# A nanobody against a tyrosine-bearing strand of a papain-like peptidase

A tyrosine sits in the middle of this binding site, on a strand that offers a partner both an aromatic ring and backbone hydrogen bonds. The target is a peptidase C1A papain C-terminal domain-containing protein from Onchocercidae, possibly just one domain of it.

Target sequence: MPEGDEMQLQEALANIGPISVAVDARYLSLYDRGIFTRANCSSEELDHGVLVVGYGTEEVRGKNLDYWIVKNSWGKDWGENGYFRLARNKKNMCGIASAASYPIVPKEMIMSLMD

Starting nanobody: QVQLVESGGGLVQAGGSLRLSCAVSGRTFSINAMGWFRQAPGKEREFVATILARVPFTLYADSVKGRFTISRDTAKNMVFLQMNSLKIEDTALYYCAVVTRARYYSLRGTSEADYWGQGTQVTVSS

Here is the predicted structure of the unmutated complex.
């Protein structure tokens, strides 16, 4: 299975805007807060559509933890006010980059549009 | 060329409330995230709260969650921090910060901030 290219998703988000994706949501119902990381979250068994709206990095104990900021559709009482943060650059966690809906843009064009 | 001016600091008793404001000017279209940090004497500057510019996602340090609320007025280019139930350990110089580098990049760490204000002092007495 071609795993999604999280770097391409990051570039698409930065240059195009929010990206509709599908994820394995089987373990998200119990999510409360923080950066979601689950070894058993599938990159291939995608069952739920969500919106990638941001990304970032958090330093924890001297290590950088990359994350996606993802808007869910389960109301504002779920997660971080209706959002969750998902581990980024950790083997396509939950399939975040597997079924992204965006046009492919040449890397040089993306770089020239930044600033 | 983004400029940040904080206001609203002061002396307050423990258990009290204070509201900080940050006026943002210049190239405000380039701002992707805004946030508050603080630095107590002898300590490193630490994250307090952030809000994304284009969606209402907010994030708080655990030490302030439930007591502090970040908000913004996009029409006036203002960022606010409502501080309730203040504790002595909240005493610090509070800084407003923004990220402009990459679209949709969030603000969590000090190294990610592209512009800082000069800070406003908050002192909580017992």
């Amino acid at each position: 299975m071609p795993e999604g290219d999280e770097m391409q998703l990051q570039e698409a988000l930065a240059n195009i805007g929010p990206i509709s994706v599908a994820v394995d949501a089987r373990y998200l119902s119990l999510y409360d807060r923080g950066i979601f990381t689950r070894a058993n979250c599938s990159s291939e068994e995608l069952d739920h559509g969500v919106l990638v709206v941001g990304y970032g990095t958090e330093e924890v104990r001297g290590k950088n933890l990359d994350y996606w900021i993802v808007k869910n559709s389960w109301g504002k009482d779920w997660g971080e006010n209706g959002y969750f943060r998902l581990a980024r650059n950790k083997k396509n966690m939950c399939g975040i980059a597997s079924a992204a809906s965006y046009p492919i843009v040449p890397k040089e064009m993306i770089m020239s549009l930044m600033d | 060329q983004v400029q940040l001016v904080e206001s609203g600091g002061g002396l307050v008793q423990a258990g009290g409330s204070l509201r900080l404001s940050c006026a943002v000017s210049g190239r405000t279209f380039s701002i992707n995230a805004m946030g508050w940090f603080r630095q107590a004497p002898g300590k490193e500057r630490e994250f307090v709260a952030t809000i994304l510019a284009r969606v209402p996602f907010t994030l708080y340090a655990d030490s302030v969650k439930g007591r502090f609320t970040i908000s913004r007025d996009t029409a006036k280019n203002m960022v606010f921090l409502q501080m309730n139930s203040l504790k002595i350990e909240d005493t610090a110089l509070y800084y407003c910060a923004v990220v402009t580098r990459a679209r949709y990049y969030s603000l969590r760490g000090t190294s990610e901030a592209d512009y800082w204000g000069q800070g406003t002092q908050v002192t909580v007495s017992s």

Numbering runs sequentially along each chain, not by an antibody scheme. The nanobody's CDR3 loop pairs with that tyrosine, target Tyr55, while CDR2 lies against target Val53, Ile69, Tyr83 and Arg85.

All structures and outcomes here come from a prediction model, and real binding may differ. Each round mutates the parent, the best design so far, which is replaced only when a variant ranks higher.

## CDR3 along the target's strand

Problem: What happens when CDR3's Arg108 changes to Lys?

Solution: The variant ranks lower. Lysine keeps the salt bridge to target Glu58 and stays near the like-charged target Arg85, so the contacts do not explain the drop.

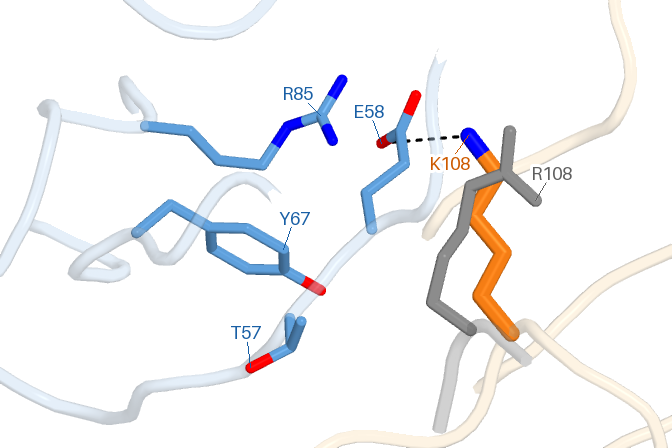
Arg108 to Lys near target Glu58 and Arg85, with the old side chain gray, the new one orange and target residues blue. The close-ups each come from a single predicted structure, whose polar contacts are dashed; only those that persist from model to model count as bonds in the text.

Problem: How does Tyr105 to Leu, also in CDR3, fare?

Solution: It is expected to be a much weaker binder. The tyrosine lies against target Tyr55 and Gly56, and with leucine the model finds no reliable placement for the nanobody. A shorter, branched side chain may cover this stretch poorly.

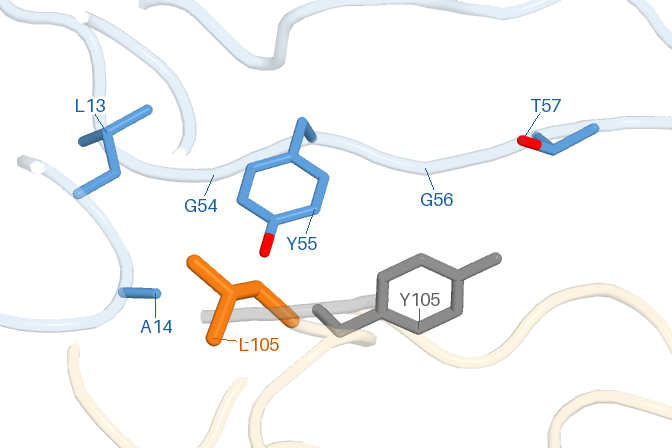
Tyr105 to Leu beside target Tyr55 and Gly56.

## CDR2 and CDR3 around target Ile69

Problem: What comes of pairing Leu59 to Ile in CDR2 with Ser106 to Leu in CDR3?

Solution: The pair ranks lower. Binder Ile59 still rests on target Arg85, while Leu106 keeps serine's backbone hydrogen bond to target Tyr55 and adds packing on target Ile69. The contacts show no obvious cause, and neither mutation can be singled out.

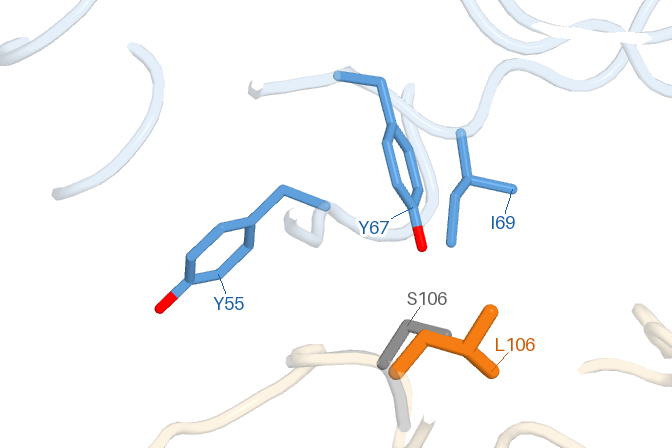
Ser106 to Leu near target Tyr55, Tyr67 and Ile69.

Problem: What about Phe57 to Leu in CDR2, with Tyr104 to Arg and Ser106 to Val in CDR3?

Solution: This design ranks far lower, and its binding geometry becomes uncertain. In the parent, Phe57 covers target Ile69, Tyr83 and Arg85, Tyr104 meets target Leu13, Gly17 and Pro18, and Ser106 bonds to the strand's backbone. Losing both rings plausibly strips away important packing.

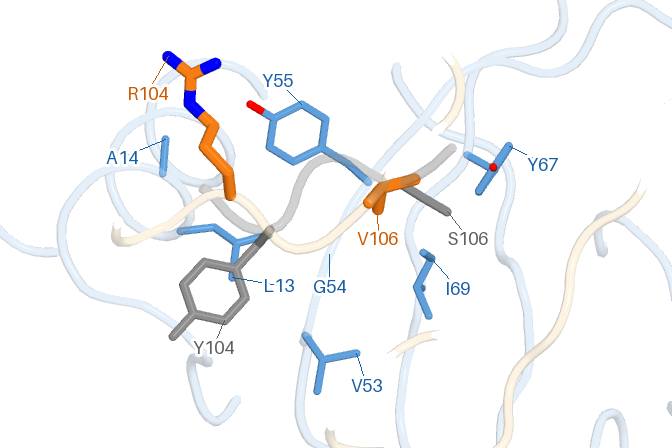
Tyr104 to Arg and Ser106 to Val near target Leu13, Tyr55 and Ile69.

Problem: How does the nanobody respond to Val55 to Tyr, Phe57 to Asn and Tyr105 to Asp?

Solution: Predicted binding is much weaker, with no dependable model of the complex. Binder Val55, in CDR2, had touched target Val53. The other mutations swap packed rings for small polar groups, a likely cost, though the effects cannot be separated.

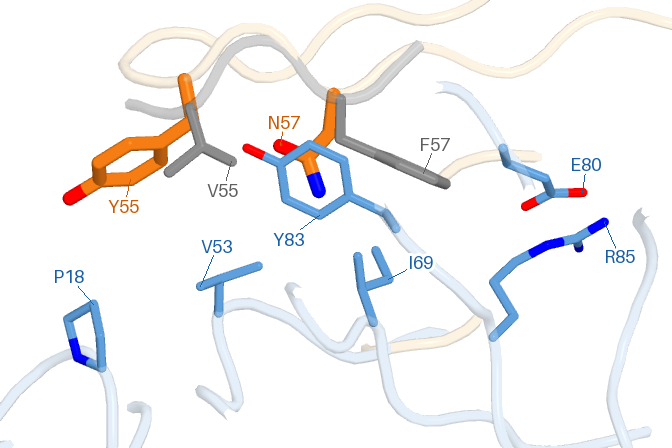
Phe57 to Asn and Val55 to Tyr, laid onto the parent's pose near target Val53, Ile69 and Tyr83.

## The backbone pairing and its flanks

Problem: What does Tyr104 to Lys do on its own?

Solution: It ranks far lower, and the model cannot settle on a pose. Lysine could still form tyrosine's backbone hydrogen bond to target Tyr55, so the loss probably lies in the side chain. A flexible, charged group seems ill suited to the nonpolar patch at target Leu13, Gly17 and Pro18.

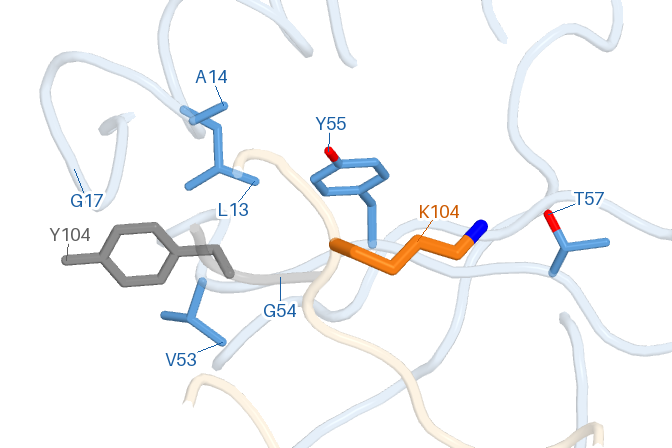
Tyr104 to Lys, laid onto the parent's pose near target Leu13, Gly17 and Tyr55.

Problem: What follows from Ser106 to Ile with Gly109 to Gln, both in CDR3?

Solution: The result is expected to be a stronger binder and becomes the parent. Ile106 keeps the backbone bond and adds nonpolar packing on target Tyr67 and Ile69. Where glycine made no lasting contact, Gln109 touches target Glu58 and hydrogen-bonds to the backbone of target Glu59. Binder Tyr105 also gains a hydrogen bond to target Thr57. Either mutation, or both, could be responsible.

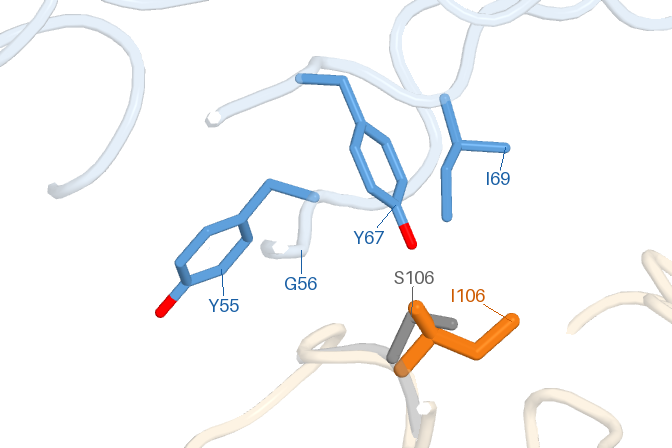
Ser106 to Ile near target Tyr55, Tyr67 and Ile69.

Problem: What is the effect of Phe57 to Gly, Arg103 to Gln and Arg108 to Ala?

Solution: The design ranks far lower and has no trustworthy pose. Glycine removes the CDR2 ring, alanine cannot form the salt bridge to target Glu58, and glutamine replaces a CDR3 arginine that packs on target Ala14 and bonds to its backbone. Any of these could matter.

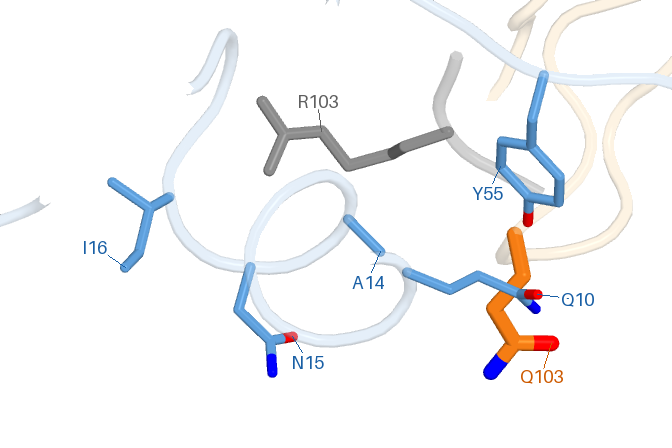
Arg103 to Gln, laid onto the parent's pose near target Ala14 and Asn15.

Problem: Where do Arg103 to Lys, Leu107 to Ile and Gln109 to Gly leave CDR3?

Solution: A much weaker binder is expected. Lys103 still touches target Ala14 but loses the hydrogen bond, and binder position 107 makes no steady contact either way. Glycine gives up Gln109's contacts, and Tyr105's bond to target Thr57 disappears. The lost hydrogen bonds may together account for the fall.

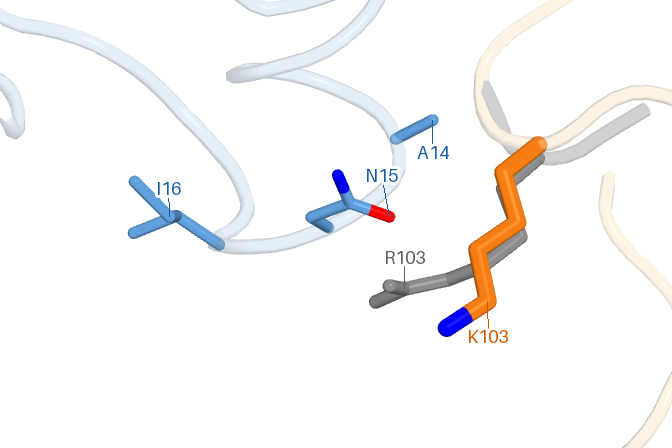
Arg103 to Lys beside target Ala14 and Asn15.

## The surface at target Tyr55 and Thr57

Problem: How do Pro56 to Tyr and Leu59 to Val in CDR2 fare alongside Tyr105 to Pro?

Solution: They rank far lower, leaving the nanobody's position unresolved. In the parent, Pro56 only grazes target Tyr83 and Leu59 rests on target Arg85. Proline gives up Tyr105's side chain and could distort the backbone between residues that pair with the target's strand, making it a suspect.

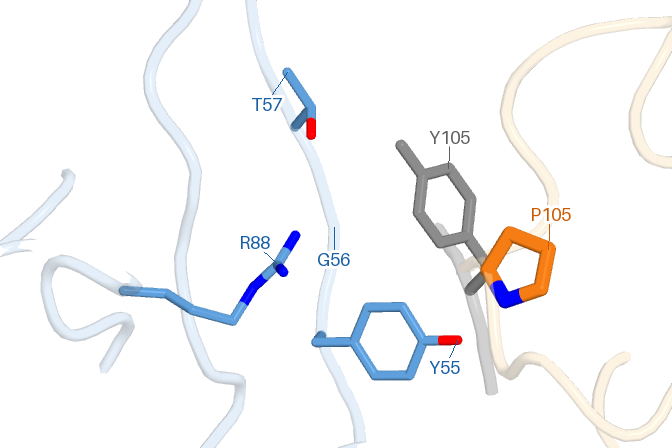
Tyr105 to Pro near target Tyr55, Gly56 and Thr57.

Problem: What if Tyr105 to Asn accompanies Ile106 to Tyr?

Solution: Expected binding is much weaker, and no convincing complex emerges. Asparagine may be too short to cover target Tyr55 and reach target Thr57, while a ring may crowd isoleucine's place against target Tyr67 and Ile69.

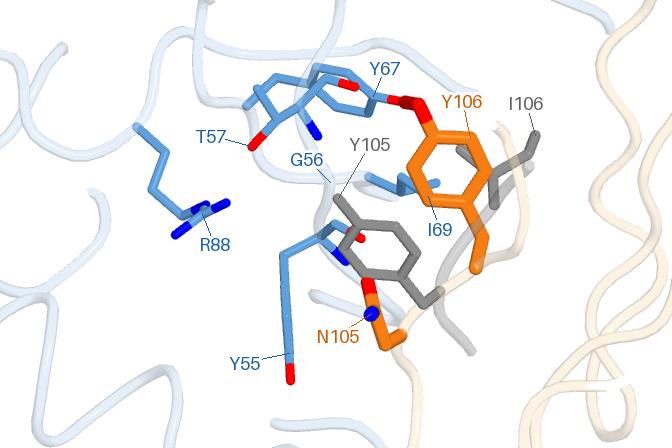
Tyr105 to Asn and Ile106 to Tyr near target Tyr55, Thr57, Tyr67 and Ile69.

Problem: And Tyr105 to Arg alone?

Solution: It ranks higher and is carried forward. Arginine loses the contact with target Gly56 but still packs on target Tyr55 and hydrogen-bonds to target Thr57, despite the nearby positive charge of target Arg88. Binder Gln109 shifts its packing from target Glu58 to Thr57. A long chain can apparently stand in for the ring, though the contacts do not explain the gain.

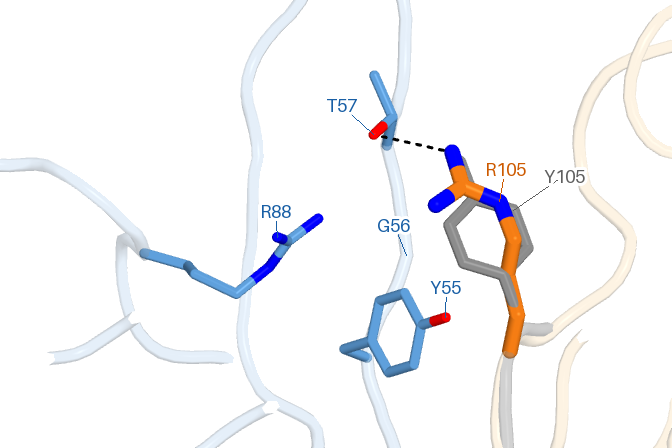
Tyr105 to Arg near target Tyr55, Thr57 and Arg88.

Problem: What happens with Arg103 to Asn, Arg105 to Val and Arg108 to Tyr?

Solution: The variant ranks far lower. Asn103 retains packing on target Ala14 and adds a bond to its backbone. However, Val105 keeps only the target Tyr55 contact, Tyr108 touches target Glu58 without a salt bridge, and Gln109 leaves target Thr57. Those losses probably outweigh the new bond.

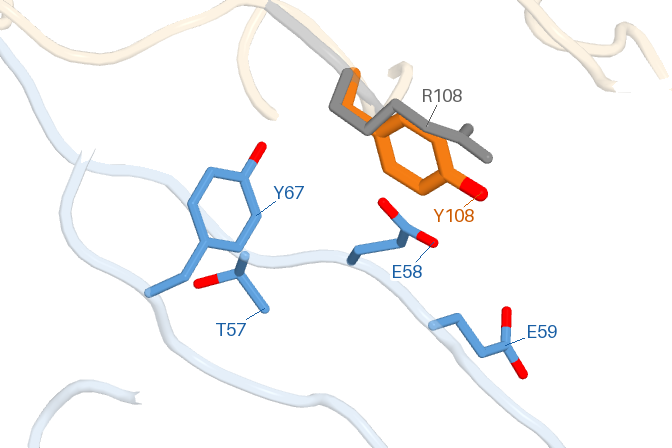
Arg108 to Tyr near target Thr57 and Glu58.

## The patch from target Pro18 to Tyr83, and the strand beside it

Problem: What does Ile106 to Tyr do by itself?

Solution: It is expected to be a much weaker binder, with no well-defined pose. The space by target Tyr67 and Ile69 may be too tight for a ring while the binder's backbone stays paired with target Tyr55.

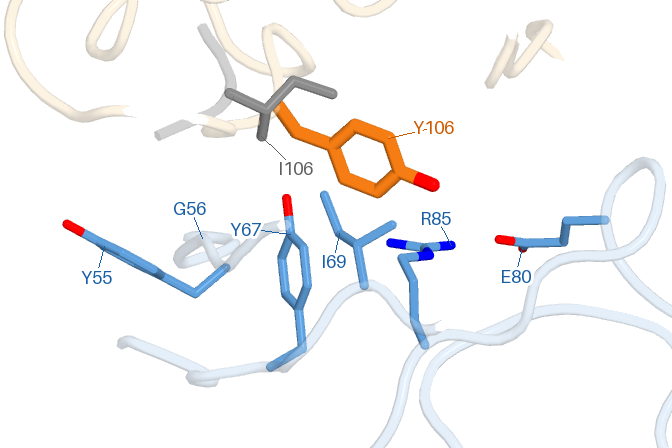
Ile106 to Tyr near target Tyr55, Tyr67 and Ile69.

Problem: How do Val55 to Phe and Thr58 to His in CDR2 perform with Thr100 to Val in CDR3?

Solution: The combination ranks higher and becomes the parent. Binder Phe55 keeps valine's contacts with target Val53 and Tyr83 and extends to target Pro18, while binder Pro56 settles against target Tyr83. His58 hydrogen-bonds to target Asn81, a link threonine made at the start but no longer holds steadily. Binder position 100 has no stable contact before or after. Fuller CDR2 coverage is a plausible cause, but no mutation is isolated.

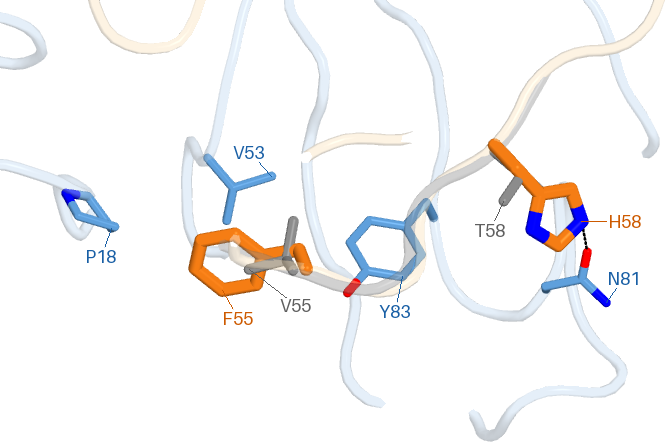
Val55 to Phe and Thr58 to His near target Pro18, Val53, Asn81 and Tyr83.

Problem: What results from Leu59 to Val, Ile106 to Leu and Arg108 to Thr?

Solution: The ranking barely moves, so the parent stays. Val59 only brushes target Arg85, Leu106 keeps target Ile69 but loses Tyr67, and Pro56 slips off target Tyr83. Thr108 trades the salt bridge for a hydrogen bond to the backbone of target Thr57, which may compensate.

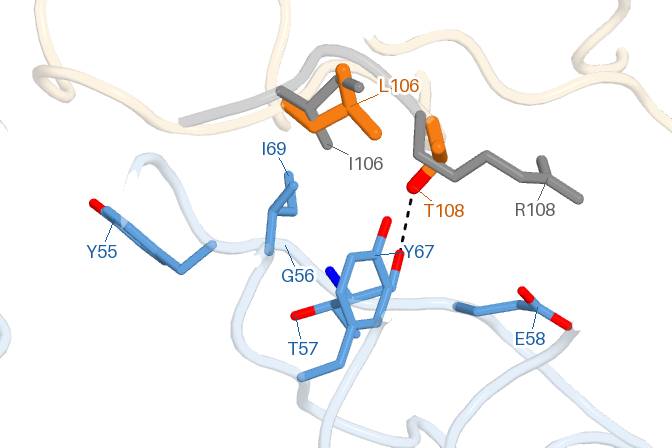
Ile106 to Leu and Arg108 to Thr near target Thr57, Glu58, Tyr67 and Ile69.

Problem: What about Phe57 to Met with Arg108 to Tyr?

Solution: This pair ranks far lower and cannot be placed with confidence. Methionine lacks the flat face that covers target Ile69, Tyr83 and Arg85, and tyrosine lacks the charge to pair with target Glu58. Either loss could contribute.

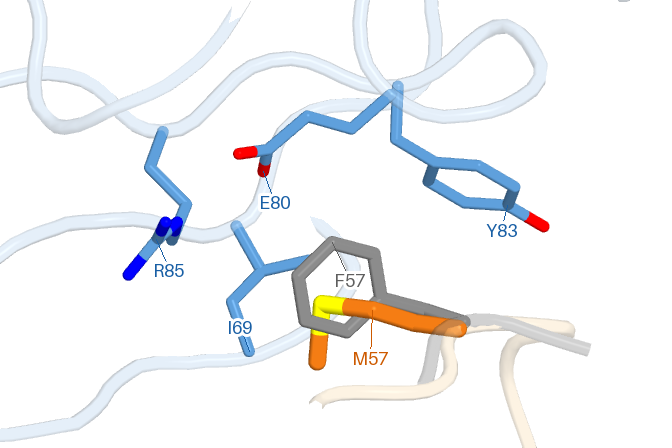
Phe57 to Met, laid onto the parent's pose near target Ile69, Tyr83 and Arg85.

Problem: How does Arg105 to Met compare?

Solution: It ranks about the same and is not adopted. Methionine still lies on target Tyr55, shedding both the bond to target Thr57 and the like-charge pairing with target Arg88. These changes may cancel, suggesting that a long, unbranched chain matters more than charge.

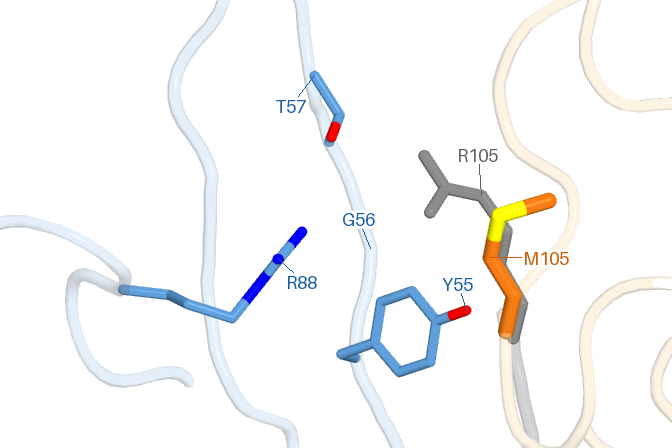
Arg105 to Met near target Tyr55, Thr57 and Arg88.

## What this target wants

The best design carries Val55 to Phe, Thr58 to His, Thr100 to Val, Tyr105 to Arg, Ser106 to Ile and Gly109 to Gln. It ranks far higher than the start and has a confidently predicted interface.

Final nanobody: QVQLVESGGGLVQAGGSLRLSCAVSGRTFSINAMGWFRQAPGKEREFVATILARFPFHLYADSVKGRFTISRDTAKNMVFLQMNSLKIEDTALYYCAVVVRARYRILRQTSEADYWGQGTQVTVSS

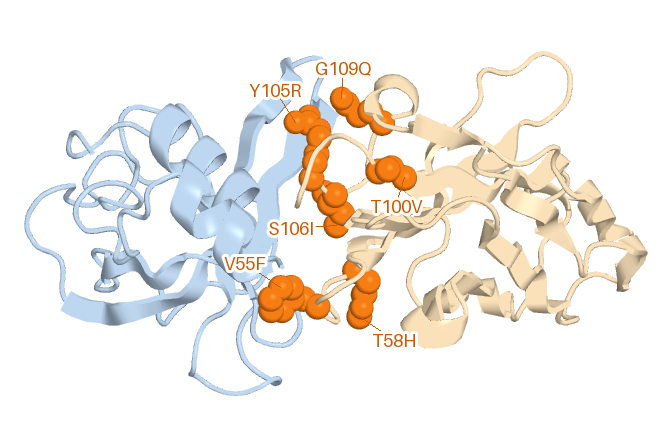
The final complex, with the target pale blue, the binder pale orange and side chains that differ from the start as orange spheres.

The predictions favor a CDR3 whose positions 104 and 106 pair with the backbone of target Tyr55. Between them, position 105 suits a long side chain such as arginine or methionine. Tyrosine at 104 covers target Leu13 and Pro18, and isoleucine at 106 fits against target Tyr67 and Ile69. On the flanks, the best design keeps Arg103 at target Ala14, Arg108 at target Glu58 and Gln109 at target Thr57, although the salt bridge appears replaceable.

In CDR2, they favor phenylalanines at 55 and 57 over the surface from target Pro18 to Arg85, with His58 bonding to target Asn81. That evidence comes only from combined mutations, but every variant lacking Phe57 ranks far lower.

The clearest choices to avoid, each predicted to weaken binding on its own, are lysine at binder position 104 or 108, leucine at 105 and tyrosine at 106.